# A nanobody at the loops and helices of a thioredoxin family protein

An arginine sits on a loop of the target, a thioredoxin family protein, offering a binder a positive charge, hydrogen-bond donors and a long side chain to lie against. This study follows a ranked series of nanobody variants at the site around it. All structures and binding effects are computed rather than measured, and they may be mistaken.

Target: MRFPRWIFAAVMLMAAATARPSTRTIYPDPAQAHADIAAALKTAAATHKHVLLDFGGNWCGDCIVLDMYFHNQQNRPLLDANYVVVHINVGHLDENLDIARRYQVPVEHGVPEVAVLSETGKLLYSSRTKELELAVQRSDESAVTRFLIQWKPSKQGCSMMATNC

Starting nanobody: QVQLVESGGGVVQPGRSLRLSCAASGFIETILFSGWYRQAPGKQRELVASIIVENDYINYADSVKGRFTISRDNSKNTMYLQMNSLKPEDTAVYYCATYAYVEGETDPSFHWGQGTQVTVSS

Computed backbone of the complex, before any changes:
Amino acid sequence: MRFPRWIFAAVMLMAAATARPSTRTIYPDPAQAHADIAAALKTAAATHKHVLLDFGGNWCGDCIVLDMYFHNQQNRPLLDANYVVVHINVGHLDENLDIARRYQVPVEHGVPEVAVLSETGKLLYSSRTKELELAVQRSDESAVTRFLIQWKPSKQGCSMMATNC
Amino acid sequence: QVQLVESGGGVVQPGRSLRLSCAASGFIETILFSGWYRQAPGKQRELVASIIVENDYINYADSVKGRFTISRDNSKNTMYLQMNSLKPEDTAVYYCATYAYVEGETDPSFHWGQGTQVTVSS
């Protein structure tokens, strides 16, 4: 009597991971960072804006306060008119370190840190001295305003050094 | 529309306590930051105490550390400031504030209460 060989097809019960309702946060899943940068560069090119890379985490108090300064009544119009913002989640200073290195952002010294890219992805600015973190610590919203004016695109008949824009 | 309503302000003698409450209502999707600010006559508004909601990270101004306690009740969307050992220098209008995603808005926004007066005098 020969027993038939049973091929045990391992039925992998792919447990459908029930997607939890996402709670909106400032810094998305770290895995989104490369795709978000690529999408932001595409939008920036189409709209003649710079890309503002904001490195941080949802646990980071100064990062949240900096985002509040970006979205205050004075700065929001400057931000919306001139920048495509990308929030780069660095975990606890252990995620997206390749992106931070590429844009010369010293996240190992703490967050928030920023970089500004041209519409073609050229690095224009990277924070080295924690200028915006210091602005938050000093409650200096005007420093954020000056930063946004300084690094915005040069528009027709305007430059960052012109006082008549 | 988001509303923040403060309560619990008043006039007290030095060394006494007050408890401020801030009730948030409206179409709030996610609260990111909650804080108490104060503004004394002729001074800039200053942060007194804050909570980062993601991890319940609390921060205090040096001038109030050890005397004031911030807390929140997530089930009621209510934040508190327990103010002990009050000094004349604590006299100010106290504002609650929150930074939140609101339903139908793309970006988070900052919302302020109307303020409650705290006066510490002999």

The arginine is the target's R24. In the starting design it forms a salt bridge with binder E29 in CDR1, the first of the nanobody's recognition loops, and hydrogen-bonds to the backbone of CDR3. CDR2 lies by target N58, W59, G61 and I64, while binder F33, Y99 and F110 gather around M68 on a target helix. Each trial begins from the best design so far, initially this one.

## Trial 1: T30N+Y101K+D107G

The T30N+Y101K+D107G variant's predicted engagement with the target fades sharply. Beforehand, binder T30 rests on target T23, and binder Y101 lies against target R24 and T25, hydrogen-bonding to the latter's backbone. Binder D107 forms a salt bridge with target R76. The variant cannot be placed reliably. Setting a lysine beside an arginine while removing a salt bridge may be electrostatically costly.

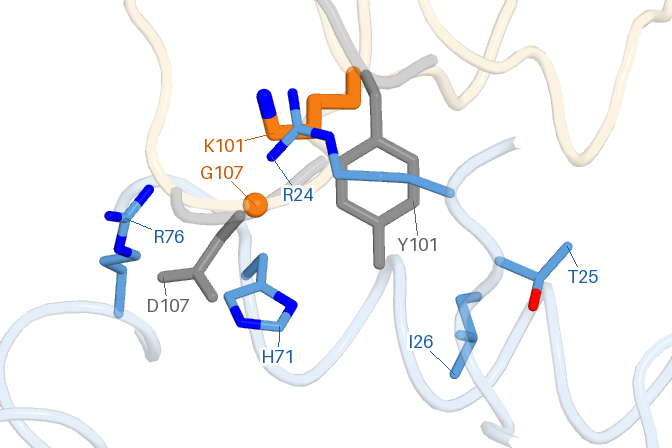
Y101K+D107G laid onto the earlier pose near target R24, T25, H71 and R76, with old side chains gray, new ones orange and target residues blue. Here and below, any dashes link polar atoms that lie close in one sampled model; the description keeps to bonds found in a majority of the models.

## Trial 2: T30I+F33R

In a word, the prediction for T30I+F33R is worse, and by a wide margin. The mutations alter the binder's contacts with target T23 and M68, and no dependable pose results. Phenylalanine is a natural partner for methionine's nonpolar side chain, whereas arginine would probably pay heavily to shed its water there.

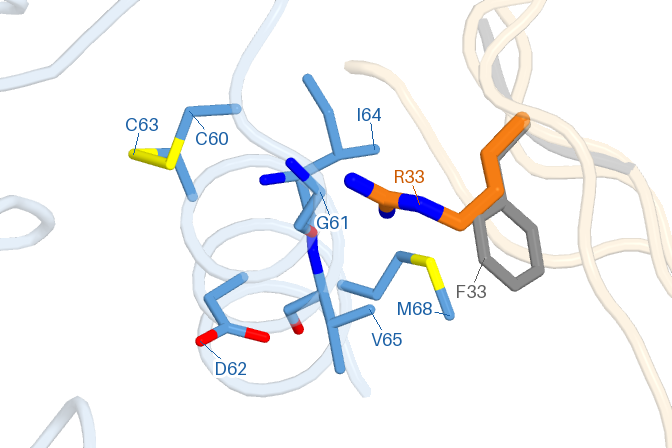
F33R laid onto the earlier pose beside target I64, V65 and M68.

## Trial 3: I52L+P108G

Once I52L+P108G is made, the modelled interaction is severely undermined. Binder L52 touches target G61 and I64, just as isoleucine does. Binder P108 only grazes the target, and its glycine replacement gains a backbone hydrogen bond to target R76, while binder V102 loses its bond to target R24. These small exchanges do not explain so large a fall. Proline may help hold CDR3 in shape, or leucine may fit less well.

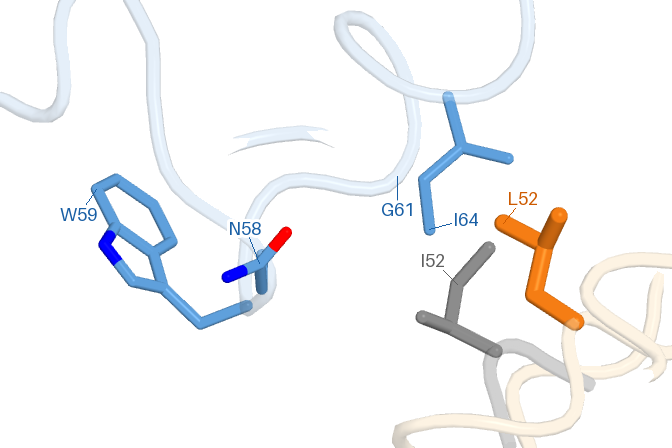
I52L among target N58, W59, G61 and I64.

## Trial 4: E29K+F33W+Y101K

Relative to the best design so far, E29K+F33W+Y101K is expected to make a far poorer binder. Its placement is uncertain, but both lysines replace partners of target R24, so repulsion could take the place of a salt bridge and ring packing. Binder W33 also brings a larger ring to where phenylalanine meets target M68.

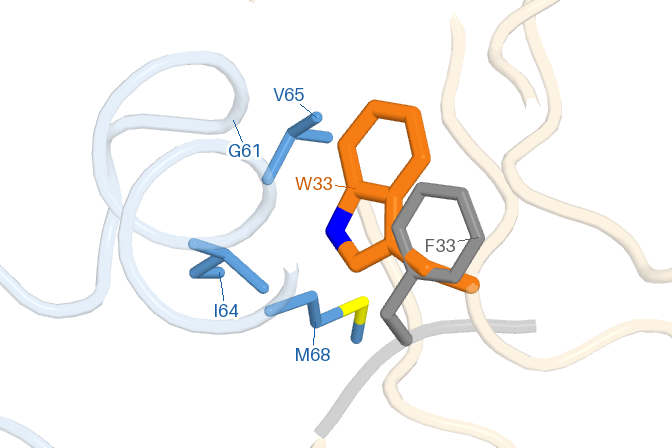
F33W beside target G61, I64, V65 and M68.

## Trial 5: F33E+Y99V+Y101W

If we introduce F33E+Y99V+Y101W, we see much looser predicted binding. The original binder Y99 lies on target D67 and M68 and hydrogen-bonds to target D67 and H71. Valine has neither its reach nor its hydroxyl. Binder E33 would put a charge against the methionine, and W101 changes the ring facing target R24 and T25. With no trustworthy pose, all remain possible causes.

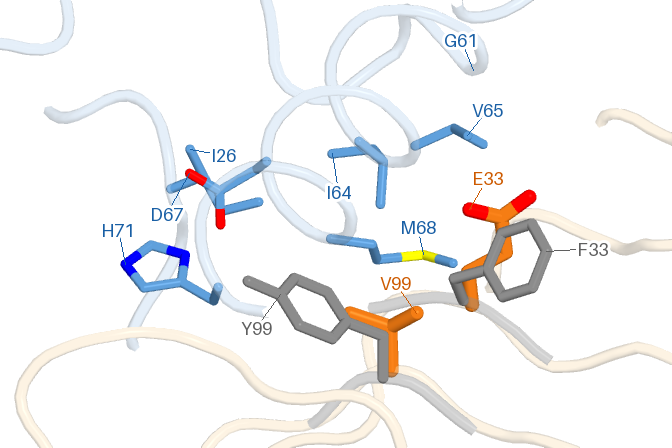
Y99V+F33E overlaid on the earlier pose, with target I64, D67, M68 and H71.

## Trial 6: I52A+Y99F

Engagement is predicted to fall steeply with I52A+Y99F, and no convincing complex emerges. Phenylalanine keeps the ring of binder Y99 but lacks the hydroxyl for bonding to target D67 and H71. Alanine removes most of the side chain that meets target G61 and I64. Either subtraction could matter.

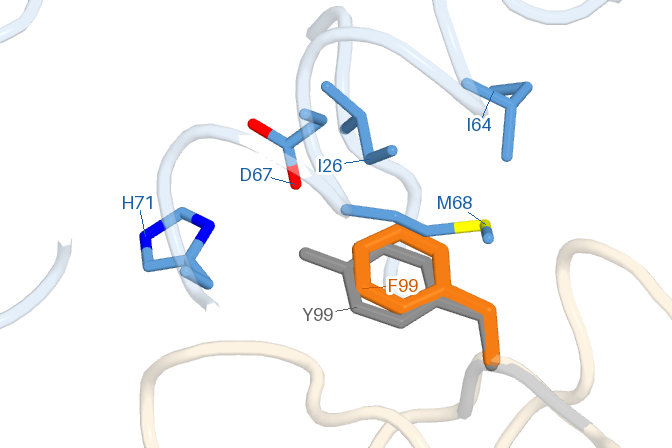
Y99F overlaid on the earlier pose near target D67, M68 and H71.

## Trial 7: N55K+Y99H+E105W

Put briefly, N55K+Y99H+E105W is computed to be far worse. Before the change, binder N55 hydrogen-bonds to the backbone of target W59, and the backbone of binder E105 bonds to target R24. The variant's contacts are unresolved. Histidine can form hydrogen bonds, but it is shorter than tyrosine and may not span the gap to target D67 and H71.

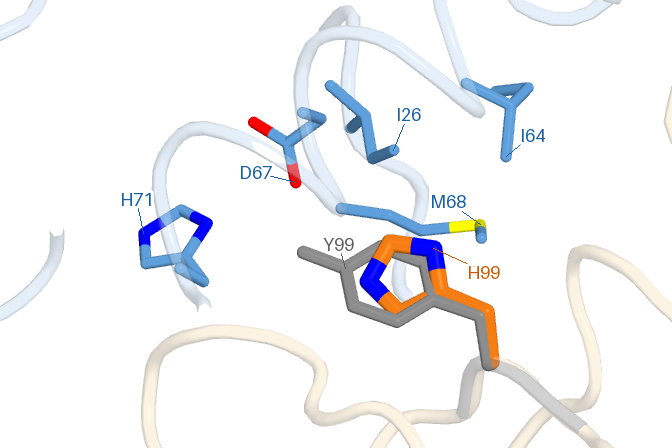
Y99H superimposed on the earlier pose, facing target D67, M68 and H71.

## Trial 8: E29L+E54N+Y101L

With E29L+E54N+Y101L in place, the predicted interaction is weakened. Binder L29 gives up the salt bridge to target R24 and merely brushes target T23. Binder L101 still lies on target R24 and T25 but loses the hydrogen bond, while binder N54 trades packing on target N58 for a bond to its backbone. Binder V102 also loses its bond to target R24, and binder D107 leaves target H71 and D80. The loss of polar links to the arginine's loop plausibly outweighs what is gained.

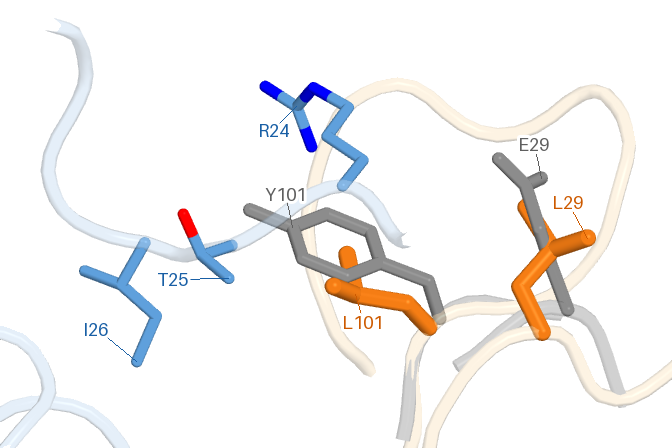
Y101L+E29L next to target R24, T25 and I26.

## Trial 9: E29D+L32V+P108E

Compared with the best design so far, E29D+L32V+P108E gives a much poorer predicted binder, with no well-defined pose. Binder D29 keeps its charge and V32 stays hydrophobic, but they may fall short of target R24 and I26, respectively. P108E removes a backbone constraint and could bring an acid near the acidic target D67.

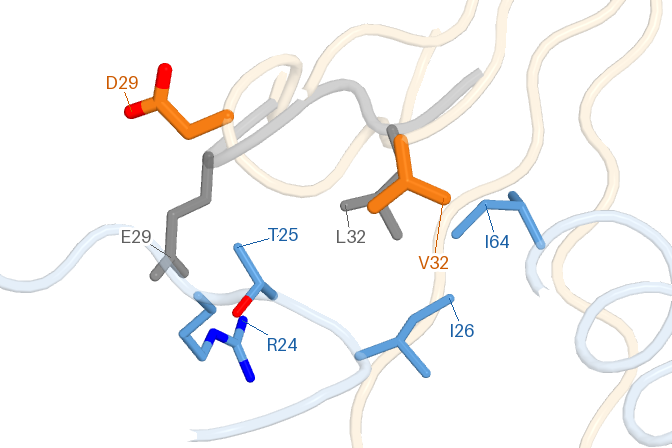
E29D+L32V laid onto the earlier pose by target R24, I26 and I64.

## Trial 10: E29T+T30N+Y101K

Introducing E29T+T30N+Y101K is expected to loosen binding greatly. All the replaced residues contact the target loop from T23 to T25, and the variant has no reliable placement. Target R24 would lose an acidic partner and acquire a positive neighbour, probably an unfavourable exchange.

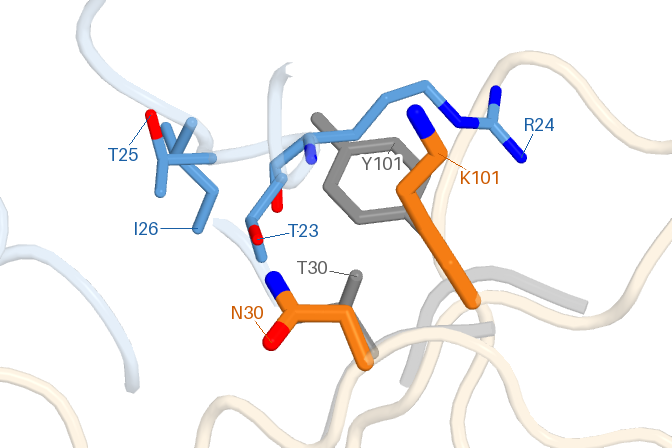
Y101K+T30N overlaid on the earlier pose along target T23, R24, T25 and I26.

## Trial 11: I52V+Y57A

The I52V+Y57A variant's predicted engagement intensifies greatly. Binder V52 keeps contact with target I64 and exchanges target G61 for W59. Binder E54 now also rests on target W59, and binder Y99 reaches target I64. Binder position 57 has no lasting target contact as either tyrosine or alanine.

Valine retains isoleucine's branching near the backbone in a smaller volume, and trimming either position may let the surfaces settle closer. The effects cannot be separated, and both mutations are carried forward in the best design so far.

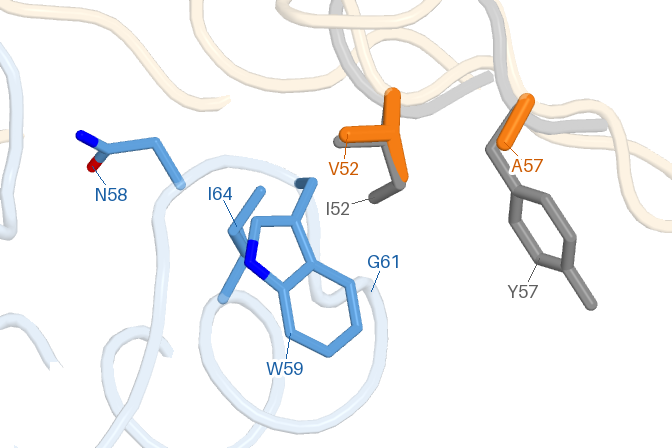
I52V+Y57A with target N58, W59, G61 and I64.

## Trial 12: F33W+Y101K+D107G

The computed verdict on F33W+Y101K+D107G is much worse. Binder F33 now nestles against target I64 and M68, where tryptophan may be too bulky. Y101K again threatens repulsion from target R24. D107G removes an acid near target D80, but also the side chain resting on target H71. No credible pose is available to distinguish these effects.

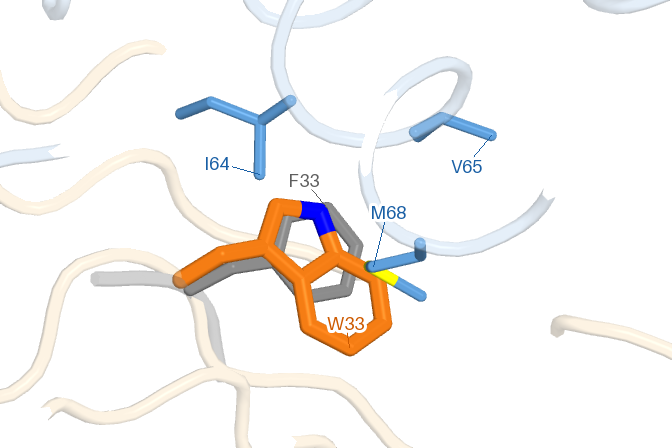
F33W against target I64, V65 and M68.

## Trial 13: Y101W+E105Y

Once Y101W+E105Y is made, the predicted interaction is greatly weakened. Binder W101 still covers target R24 and T25 but loses the bond to the latter's backbone. Binder Y105 keeps its main-chain bond to target R24. Although binder F33 gains target V65, binder V52 parts from target W59, and binder Y99 loses target I64 and its bond to the target D67 backbone. The larger rings may disturb the fit well beyond their own positions.

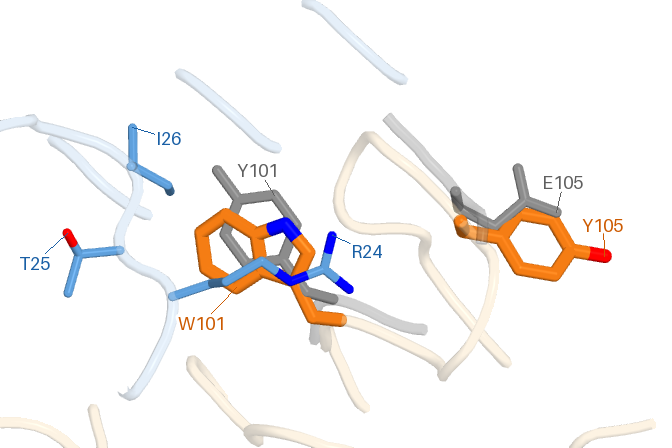
Y101W+E105Y beside target R24, T25 and I26.

## Trial 14: T30S+S34M+I58T

Relative to the best design so far, T30S+S34M+I58T is predicted to make a better binder. Binder S30 retains threonine's hydrogen bond to the backbone of target R24, and its packing moves from target T23 onto the arginine. Binder positions 34 and 58 make no persistent target contact before or after, so any contribution is presumably indirect. Binder V102 loses its bond to target R24, suggesting that this link is dispensable. The contacts do not single out a cause, and all three mutations are kept.

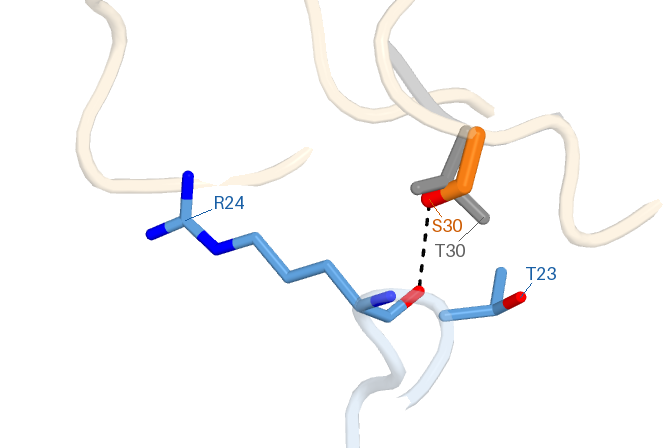
T30S next to target T23 and R24.

## Trial 15: N55F+Y99D

If we introduce N55F+Y99D, modelled binding becomes far looser, and the nanobody shifts. Binder D99 still touches target M68 but abandons tyrosine's bonds to target D67 and H71 for a salt bridge with target R24. Binder E29 and S30 lose their own bonds to that arginine. Binder F55 lies on target N58 and W59 without asparagine's hydrogen bond. The new salt bridge, even with extra packing by binder L32 and F33, apparently cannot repay these losses.

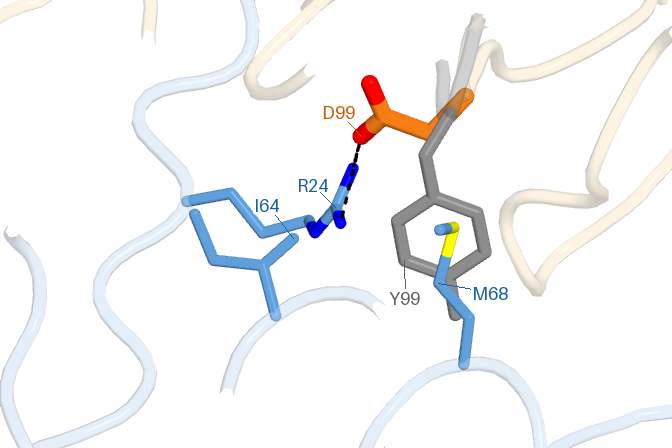
Y99D with the old binder laid onto the new pose, near target R24, I64 and M68.

## Trial 16: E54R+P108A

Predicted engagement drops sharply for E54R+P108A. Binder R54 keeps contact with target N58 but loses target W59. Binder position 108 only skims the surface, at target I26 and D67 as proline and at target H71 as alanine. The contacts alone hardly account for the drop. The charge reversal or a more flexible CDR3 may contribute.

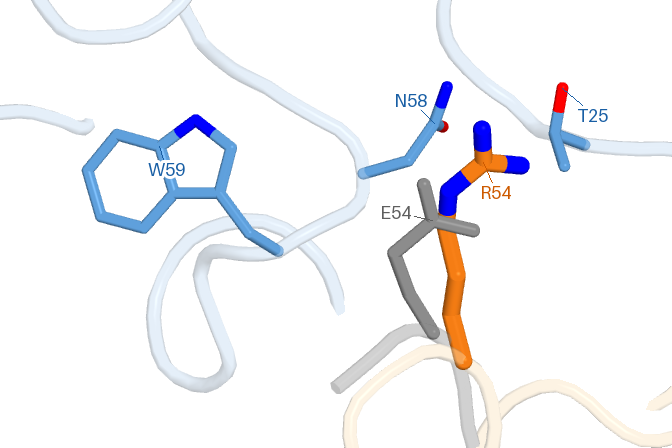
E54R near target T25, N58 and W59.

## Trial 17: T106D+F110L

In a word, the prediction for T106D+F110L is better. Binder D106 keeps the backbone hydrogen bond to target R24, and binder L110 rests on target M68 as phenylalanine does, so the contacts leave the gain unexplained. Aspartate may add attraction to the arginine, or leucine may fit the methionine more comfortably. Both mutations are retained.

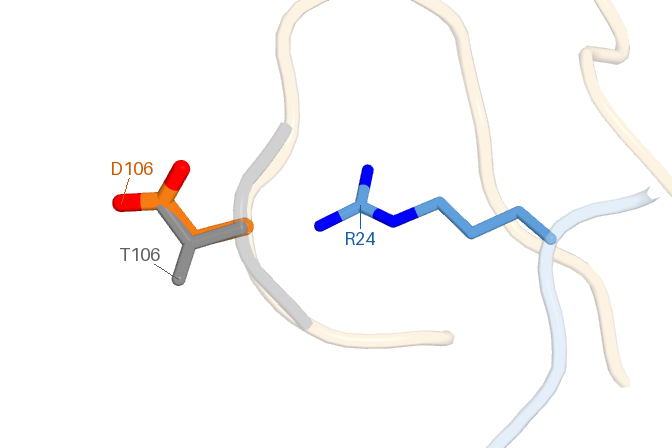
T106D beside target R24.

## T30S+S34M+I52V+Y57A+I58T+T106D+F110L

The best design overall combines the mutations of trials 11, 14 and 17. It is predicted to bind far better than the start, and its interface is modelled with confidence.

Final nanobody: QVQLVESGGGVVQPGRSLRLSCAASGFIESILFMGWYRQAPGKQRELVASIVVENDATNYADSVKGRFTISRDNSKNTMYLQMNSLKPEDTAVYYCATYAYVEGEDDPSLHWGQGTQVTVSS

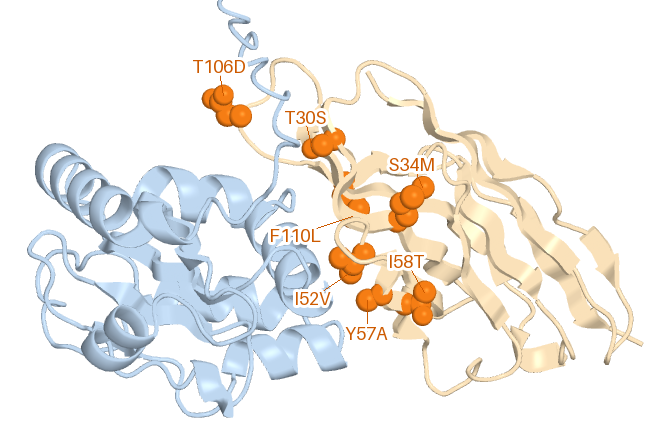
The whole final complex, with the target pale blue, the binder pale orange and side chains that differ from the start as orange spheres.

## What this target wants from a binder

Because every trial combines mutations, the preferences at single positions are inferences.

Around target R24, the predictions favor acids and hydrogen bonding. Binder E29 supplies the salt bridge, S30 offers a small hydroxyl-bearing side chain, and E105 and D106 bond through their backbones. Binder Y101 both covers this loop and bonds to the backbone of target T25, while binder L32 gives target I26 a nonpolar partner.

At the helical patch, they favor hydrophobic binder residues around target M68: phenylalanine at 33, leucine or phenylalanine at 110, and tyrosine at 99, whose hydroxyl also reaches target D67 and H71. An acid at binder 107 pairs with target R76. Near target W59, the favored binder has a compact valine at 52, accompanied by alanine at 57, with polar E54 and N55 retained.

The predictions disfavor combinations that put positive charge beside target R24, a charged or larger residue at binder 33, or any tested substitute at binder Y99 or Y101. Every variant lacking binder P108 also ranks far lower, so its slight contact with the target is no reason to treat it as expendable.